The target is a bacterial SRPBCC domain-containing protein.

Target sequence: MADMLHAIAIEAAPAKVYRALTTAPGLQGWWTGDAKAQARVRSVAVFGFGGGATVFRMRIVKLAPGKRVEWRCLGDDKEWKGTRLRFKLKRRKGGGTELRFTHAGWRSTKGWFRLCNTTWGALMFYLKGYVETGKKRPLFSGKA

Starting nanobody, numbered sequentially: EVQLVESGGGLVQAGGSLRLSCVASGIAVELSAMAWYRQPPGNERDWVATIFFHILRYADSVKGRFTVSRDNAKNTLYLQMNSLEPEDTATYYCWDDSANIWGQGTLVTVSS

This is the structural model for those sequences.
């Protein structure tokens, strides 16, 4: 089992970061314009890519407002199936949020693990930019 | 600035093959969701195929005949079209999800 690990500092309160991670308008602001989500444990978030040709579904398994968000990746992709996305938020001394991201439980680092890891790195900066500026510039447009 | 330039279109007899190319600049093709669409004469633009990392998706009408791929070193997306039919006649477009940008298109004409 292998995990992807990322960290980033975001100049905003943890509650603002949490809303960007858990609401459809938030996810549409940094990840994909084609995102559907409800901030409710056991709900299924749906993420579209490539004009909807690829769709990933993820069940929310943990919510702690301003502190934690965790999703379990459903079986839309063989390599993602059963993996987990974990966001941990901690208020920084002096202001802002430290976000620690983990994409946990990969069965192998072969396949698209490395490209996915690179993409998460980019997405952390997209999240930071969205939360700090309010400008919606998702990595994936959600159009076509 | 993101730009996509398609090439490889032309006239081909039914049963023939063509390979289309889409050269990208301003993005890395391996990190984006990219697609081929086609617009038959007098019709709407239809989805053909998408590549997103290792995930390949195809419209039912082309499945088994068309293959989407990419060459990351050349930053180029390909569409290999085999067993072409007159119904495949269209202008083919490359599209990038990240920038929501289209190429200019390349015309494919399949004669019977």
């Amino acid at each position: 089992m292998a995990d992807m690990l990322h960290a980033i500092a975001i100049e905003a309160a943890p509650a603002k970061v949490y809303r960007a991670l858990t609401t459809a308008p938030g996810l549409q602001g940094w990840w994909t314009g084609d995102a559907k989500a409800q901030a409710r444990v056991r709900s299924v978030a749906v993420f579209g890519f490539g004009g909807g040709a690829t769709v990933f579904r993820m069940r929310i398994v943990k919510l702690a407002p301003g502190k934690r968000v965790e999703w379990r990746c459903l079986g839309d992709d063989k390599e993602w199936k059963g993996t987990r996305l974990r966001f941990k938020l901690k208020r920084r001394k002096g202001g802002g949020t430290e976000l620690r991201f983990t994409h946990a439980g990969w069965r192998s680092t072969k396949g698209w693990f490395r490209l996915c890891n690179t993409t998460w790195g980019a997405l952390m900066f997209y999240l930071k930019g969205y939360v700090e500026t309010g400008k919606k510039r998702p990595l994936f447009s959600g159009k076509a | 600035e993101v730009q996509l330039v398609e090439s490889g279109g032309g006239l081909v007899q039914a049963g023939g093959s063509l390979r289309l190319s889409c050269v990208a600049s301003g993005i890395a093709v391996e990190l984006s969701a990219m697609a081929w669409y086609r617009q038959p004469p007098g019709n709407e633009r239809d989805w053909v195929a998408t590549i997103f990392f290792h995930i390949l998706r195809y419209a039912d009408s082309v499945k088994g005949r068309f293959t989407v791929s990419r060459d990351n070193a050349k930053n180029t997306l390909y569409l290999q079209m085999n067993s072409l039919e007159p119904e495949d006649t269209a202008t083919y477009y490359c599209w990038d999800d990240s920038a929501n940008i289209w190429g200019q298109g390349t015309l494919v004409t399949v004669s019977s």

All structures and binding effects described here come from computation, not from laboratory measurement.

## Step 1: F53M and R57Y

What do F53M and R57Y do together in the binder's CDR2?

Prediction: Computed binding goes down. M53 keeps target W112 but trades L115 and T119 for F56, W80 and C116, while Y57 loses arginine's hydrogen bond to the target's A53 backbone. Either mutation could be responsible.

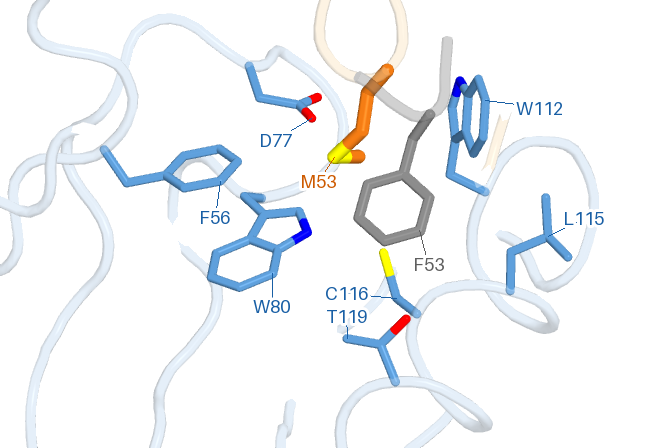
F53M near target W112, L115 and T119, with the old side chain gray, the new one orange and target residues blue. Only one of the repeated predictions is pictured each time, with dashes for its possible hydrogen bonds; only those that persist from model to model count as bonds in the text.

## Step 2: W95Y

How does W95Y, a smaller aromatic in CDR3, fare?

Prediction: The variant is predicted to bind far more weakly. Tryptophan rests against target G50, K143 and A144, whereas tyrosine yields no reliable complex. The broader ring may be needed to span these loops.

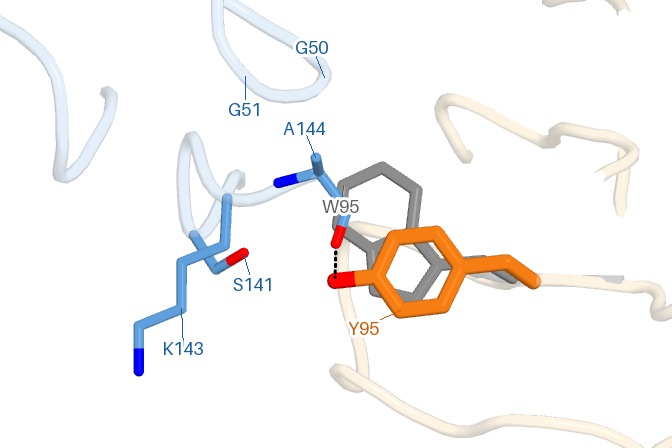
W95Y beside target G50, K143 and A144.

## Step 3: S32R

What follows from S32R in CDR1?

Prediction: The predicted effect is strongly negative. Serine grazes target F140, and arginine finds no lasting partner. The contacts do not explain so large a drop.

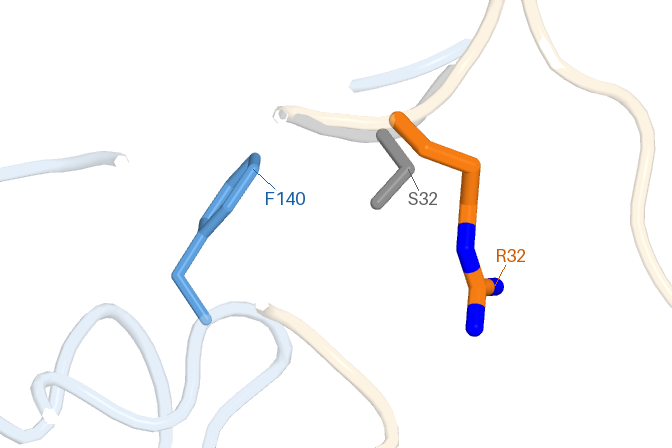
S32R with target F140.

## Step 4: N100Y

What happens when N100Y adds a ring to CDR3?

Prediction: Computed binding goes down sharply. Asparagine lies against target K143; with tyrosine, the binder cannot be placed with confidence, perhaps because the ring is too bulky.

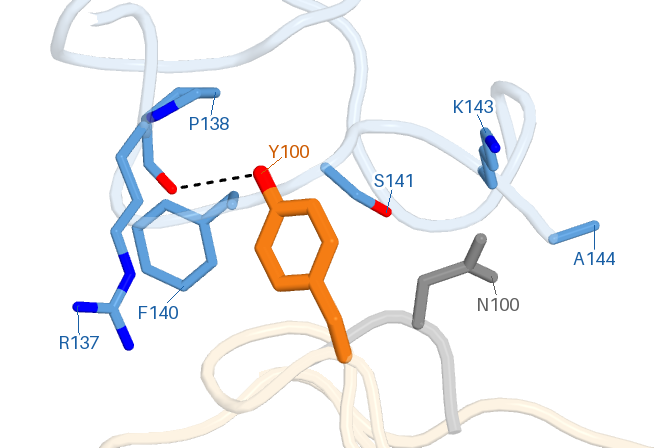
N100Y near target S141 and K143.

## Step 5: L31I

Does L31I, which moves a side-chain branch in CDR1, matter?

Prediction: Computed binding is about unchanged, and leucine stays. It brushes target L115, T118, T119 and F140, while isoleucine settles against the helical L115 and T119 without evident benefit.

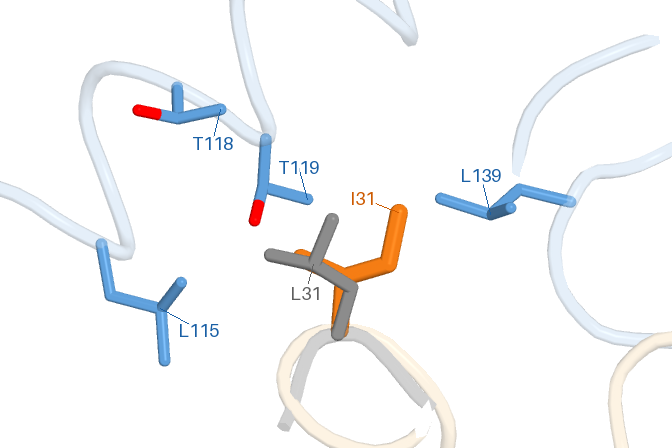
L31I beside target L115, T118 and T119.

## Step 6: L31D

What about a negative charge there, with L31D?

Prediction: This design is predicted to bind much more weakly. Leucine's light contacts give way to an uncertain binding mode. A carboxylate probably pays to shed water beside the target's nonpolar L115 and F140.

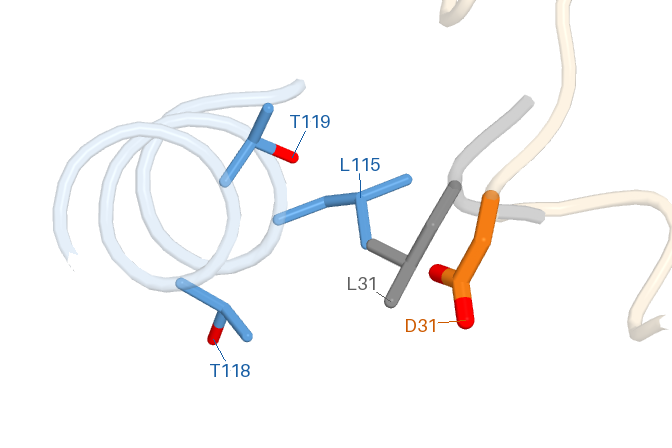
L31D with target L115, T118 and T119.

## Step 7: D97L

How does the nonpolar swap D97L affect CDR3?

Prediction: The predicted effect is large and negative. Aspartate hydrogen-bonds to the backbone of target G50, S141 and G142. Leucine's side chain cannot do so, which likely explains why no dependable complex emerges.

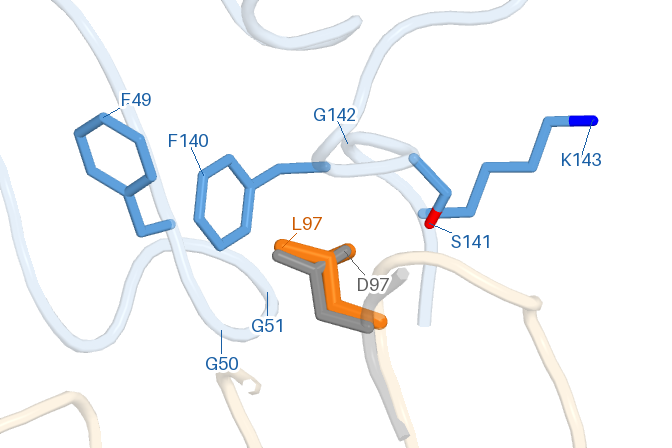
D97L laid onto the earlier design's pose, among target G50, S141 and G142.

## Step 8: L31H

What does L31H change in CDR1?

Prediction: The predicted effect is roughly neutral, so leucine is retained. Histidine leans on target L115 and T118, which leucine only skims. This site seems to tolerate a polar, mostly uncharged ring.

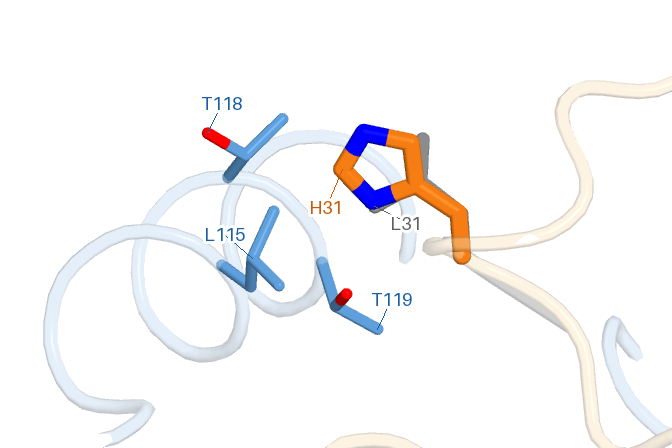
L31H next to target L115, T118 and T119.

## Step 9: F53L and R57Y

How does CDR2 respond to F53L paired with R57Y?

Prediction: Computed binding goes far down. L53 keeps target W112 and gains C116 but leaves L115 and T119. Y57 again lacks the hydrogen bond to target A53, and binder S98 loses its bond to target L139. Neither mutation is tested alone.

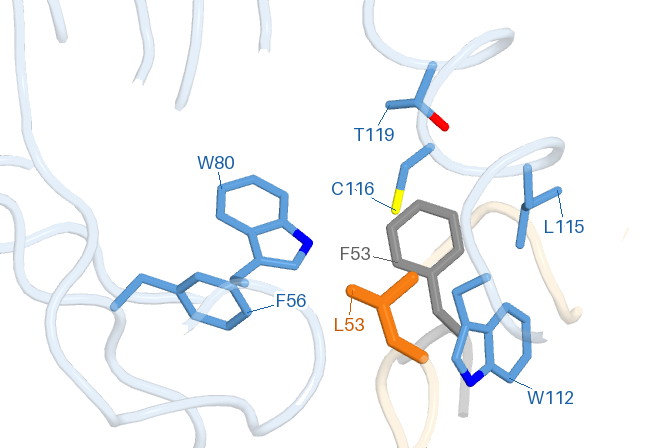
F53L near target W112, L115 and C116.

## Step 10: S98Y

What comes of S98Y in CDR3?

Prediction: The variant is predicted to bind more weakly. Serine's hydrogen bond to the target's L139 backbone is replaced by packing on L139 and a bond to target Y126, apparently an unfavorable trade.

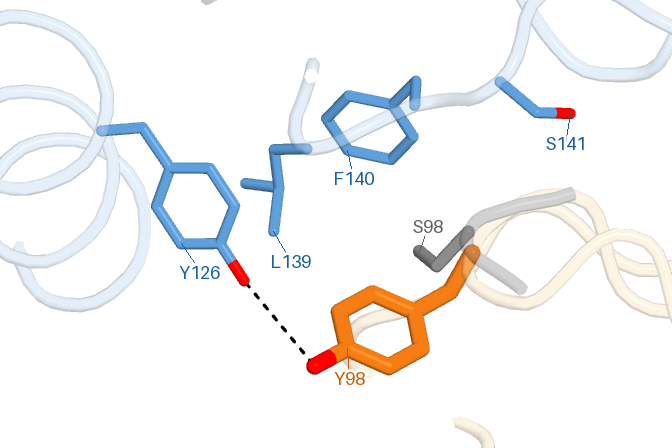
S98Y with target Y126 and L139.

## Step 11: T50I

What is the effect of T50I in CDR2?

Prediction: Computed binding goes down steeply. Both residues touch target A53, but binder F52 loses target T54, and binder D97 stops packing against target G50. The larger side chain may displace its neighbors.

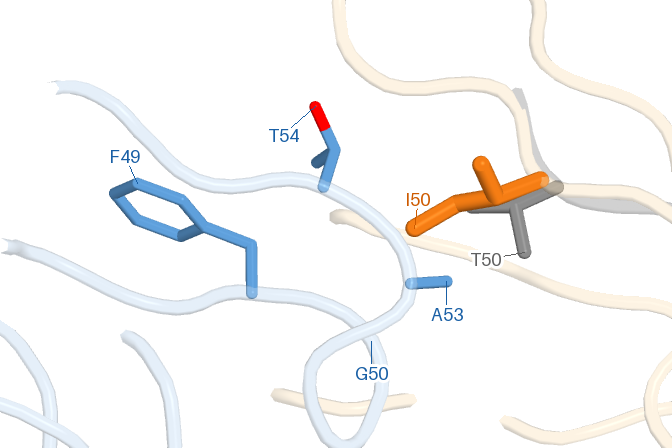
T50I beside target G50, A53 and T54.

## Step 12: S98R

How does S98R in CDR3 compare with the running best, still the starting design?

Prediction: It is predicted to bind more tightly and becomes the running best. Arginine gives up serine's backbone hydrogen bond but lies along target L139 and F140. Its long, flexible chain may fit this nonpolar patch better than tyrosine's rigid ring.

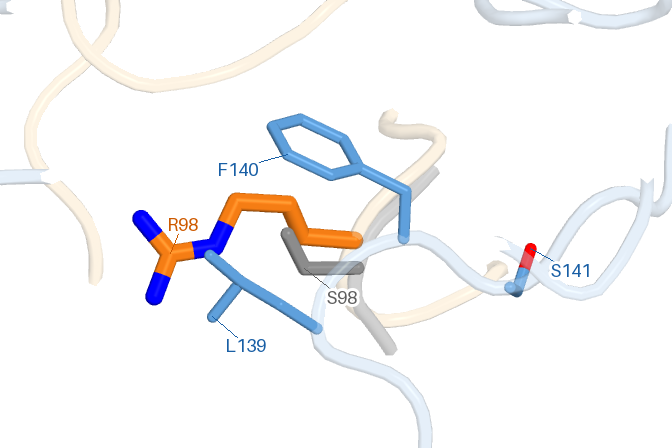
S98R alongside target L139 and F140.

## Step 13: A33G and F52A

What if A33G in CDR1 and F52A in CDR2 shorten two side chains?

Prediction: The predicted effect is heavily negative. Beforehand, A33 touches target F49, and F52 meets target F49, T54, F56 and F140; afterward, no convincing arrangement is found. Losing the ring from this aromatic cluster is a plausible cause, though glycine may contribute.

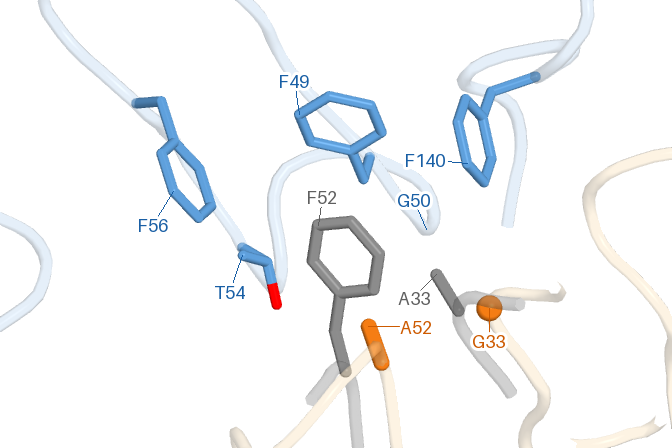
F52A and A33G near target F49, F56 and F140.

## Step 14: L31W and S32G

How do L31W and S32G act together in CDR1?

Prediction: Computed binding goes down. W31 contacts target T119 in place of leucine's partner L115, and G32 loses serine's faint touch on target F140. Their separate effects are unknown.

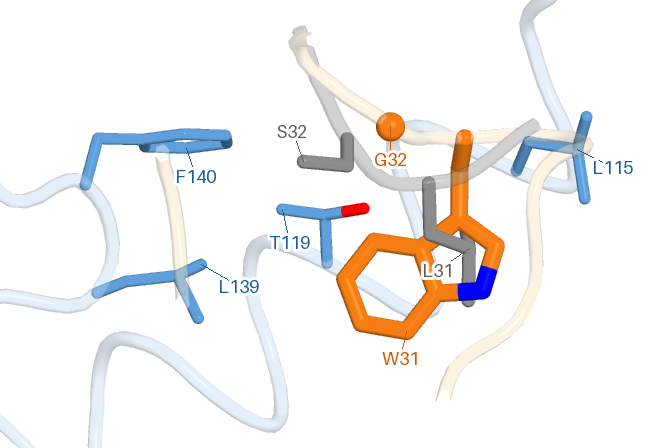
L31W and S32G with target L115, T119 and F140.

## Step 15: F52Y

What does the hydroxyl added by F52Y do in CDR2?

Prediction: The design is predicted to bind more weakly. Both rings meet target F49, T54, F56 and F140, so these contacts give no explanation. Burying a hydroxyl among phenylalanines may be costly.

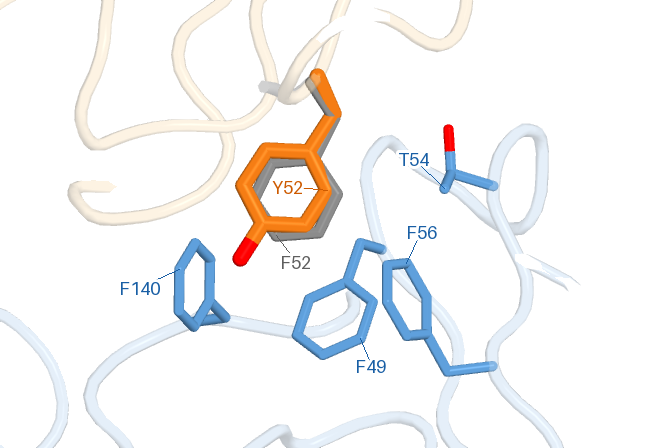
F52Y among target F49, T54, F56 and F140.

## Step 16: M34I and F53Y

What results from M34I in CDR1 with F53Y in CDR2?

Prediction: Computed binding goes up, and both join the running best. F53 touches target W112 and C116; Y53 touches W112 and L115 and hydrogen-bonds to target T119. Binder position 34 has no lasting target contact either way. The new bond may explain the gain, but an indirect effect of M34I is possible.

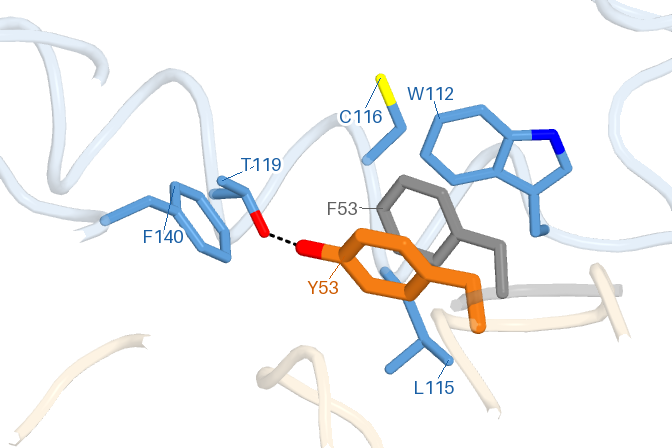
F53Y beside target W112, L115 and T119.

## Step 17: Y53F and D97G

What happens with Y53F in CDR2 plus D97G in CDR3?

Prediction: The pair is predicted to bind far more weakly. F53 still packs but cannot hydrogen-bond to target T119. G97 keeps only its main-chain bonds to target S141, losing aspartate's wider network. That loss probably dominates, given D97L, but is not isolated here.

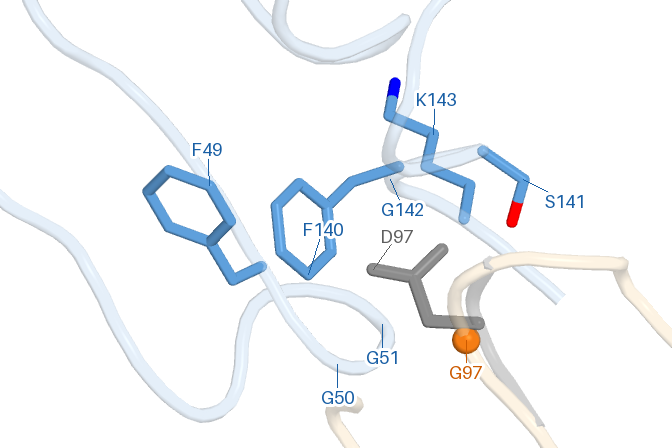
D97G near target G50, S141 and G142.

## Step 18: T50F and Y53Q

How do T50F and Y53Q fare in CDR2?

Prediction: Computed binding goes down greatly. In the running best, T50 touches target A53 and Y53 engages target W112, L115 and T119; the variant has no trustworthy placement. Crowding at binder position 50, loss of the ring at 53, or both may be the cause.

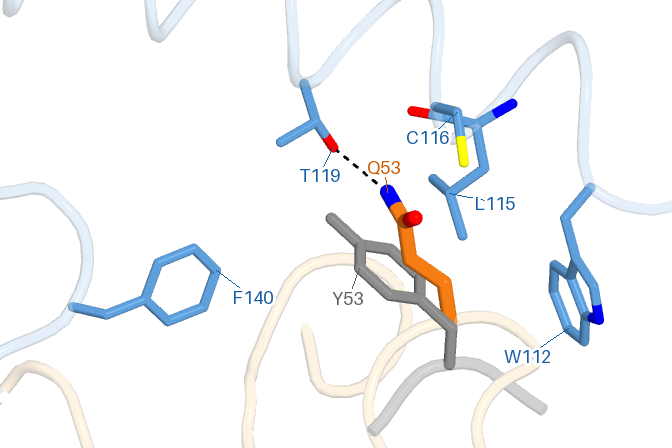
Y53Q with target W112, L115 and T119.

## What this target wants

The best design carries M34I, F53Y and S98R. It has a confidently modelled interface and is predicted to bind far more tightly than the start.

Final sequence: EVQLVESGGGLVQAGGSLRLSCVASGIAVELSAIAWYRQPPGNERDWVATIFYHILRYADSVKGRFTVSRDNAKNTLYLQMNSLEPEDTATYYCWDDRANIWGQGTLVTVSS

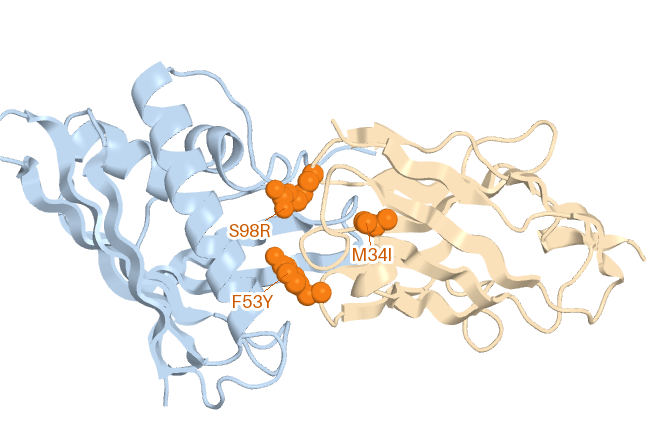
The final complex, target pale blue and binder pale orange, with the M34I, F53Y and S98R side chains as orange spheres.

In CDR2, the predictions favor phenylalanine at 52 against target F49 and F140, and an aromatic at 53 against target W112 and L115. Tyrosine there, tested alongside I34, also bonds to target T119. Binder H54 hydrogen-bonds to target D77 and W112 but is never varied.

In CDR3, they favor a broad tryptophan at 95, aspartate at 97 to bond with the target's loop backbones, arginine at 98 along target L139 and F140, and asparagine over tyrosine at 100.

Binder position 31 accepts leucine, isoleucine or histidine. The predictions argue against aspartate there, arginine at 32, extra bulk at 50, and tyrosine at 52, 95 or 98. Both designs with tyrosine at 57 also lose computed binding, so arginine is the safer choice.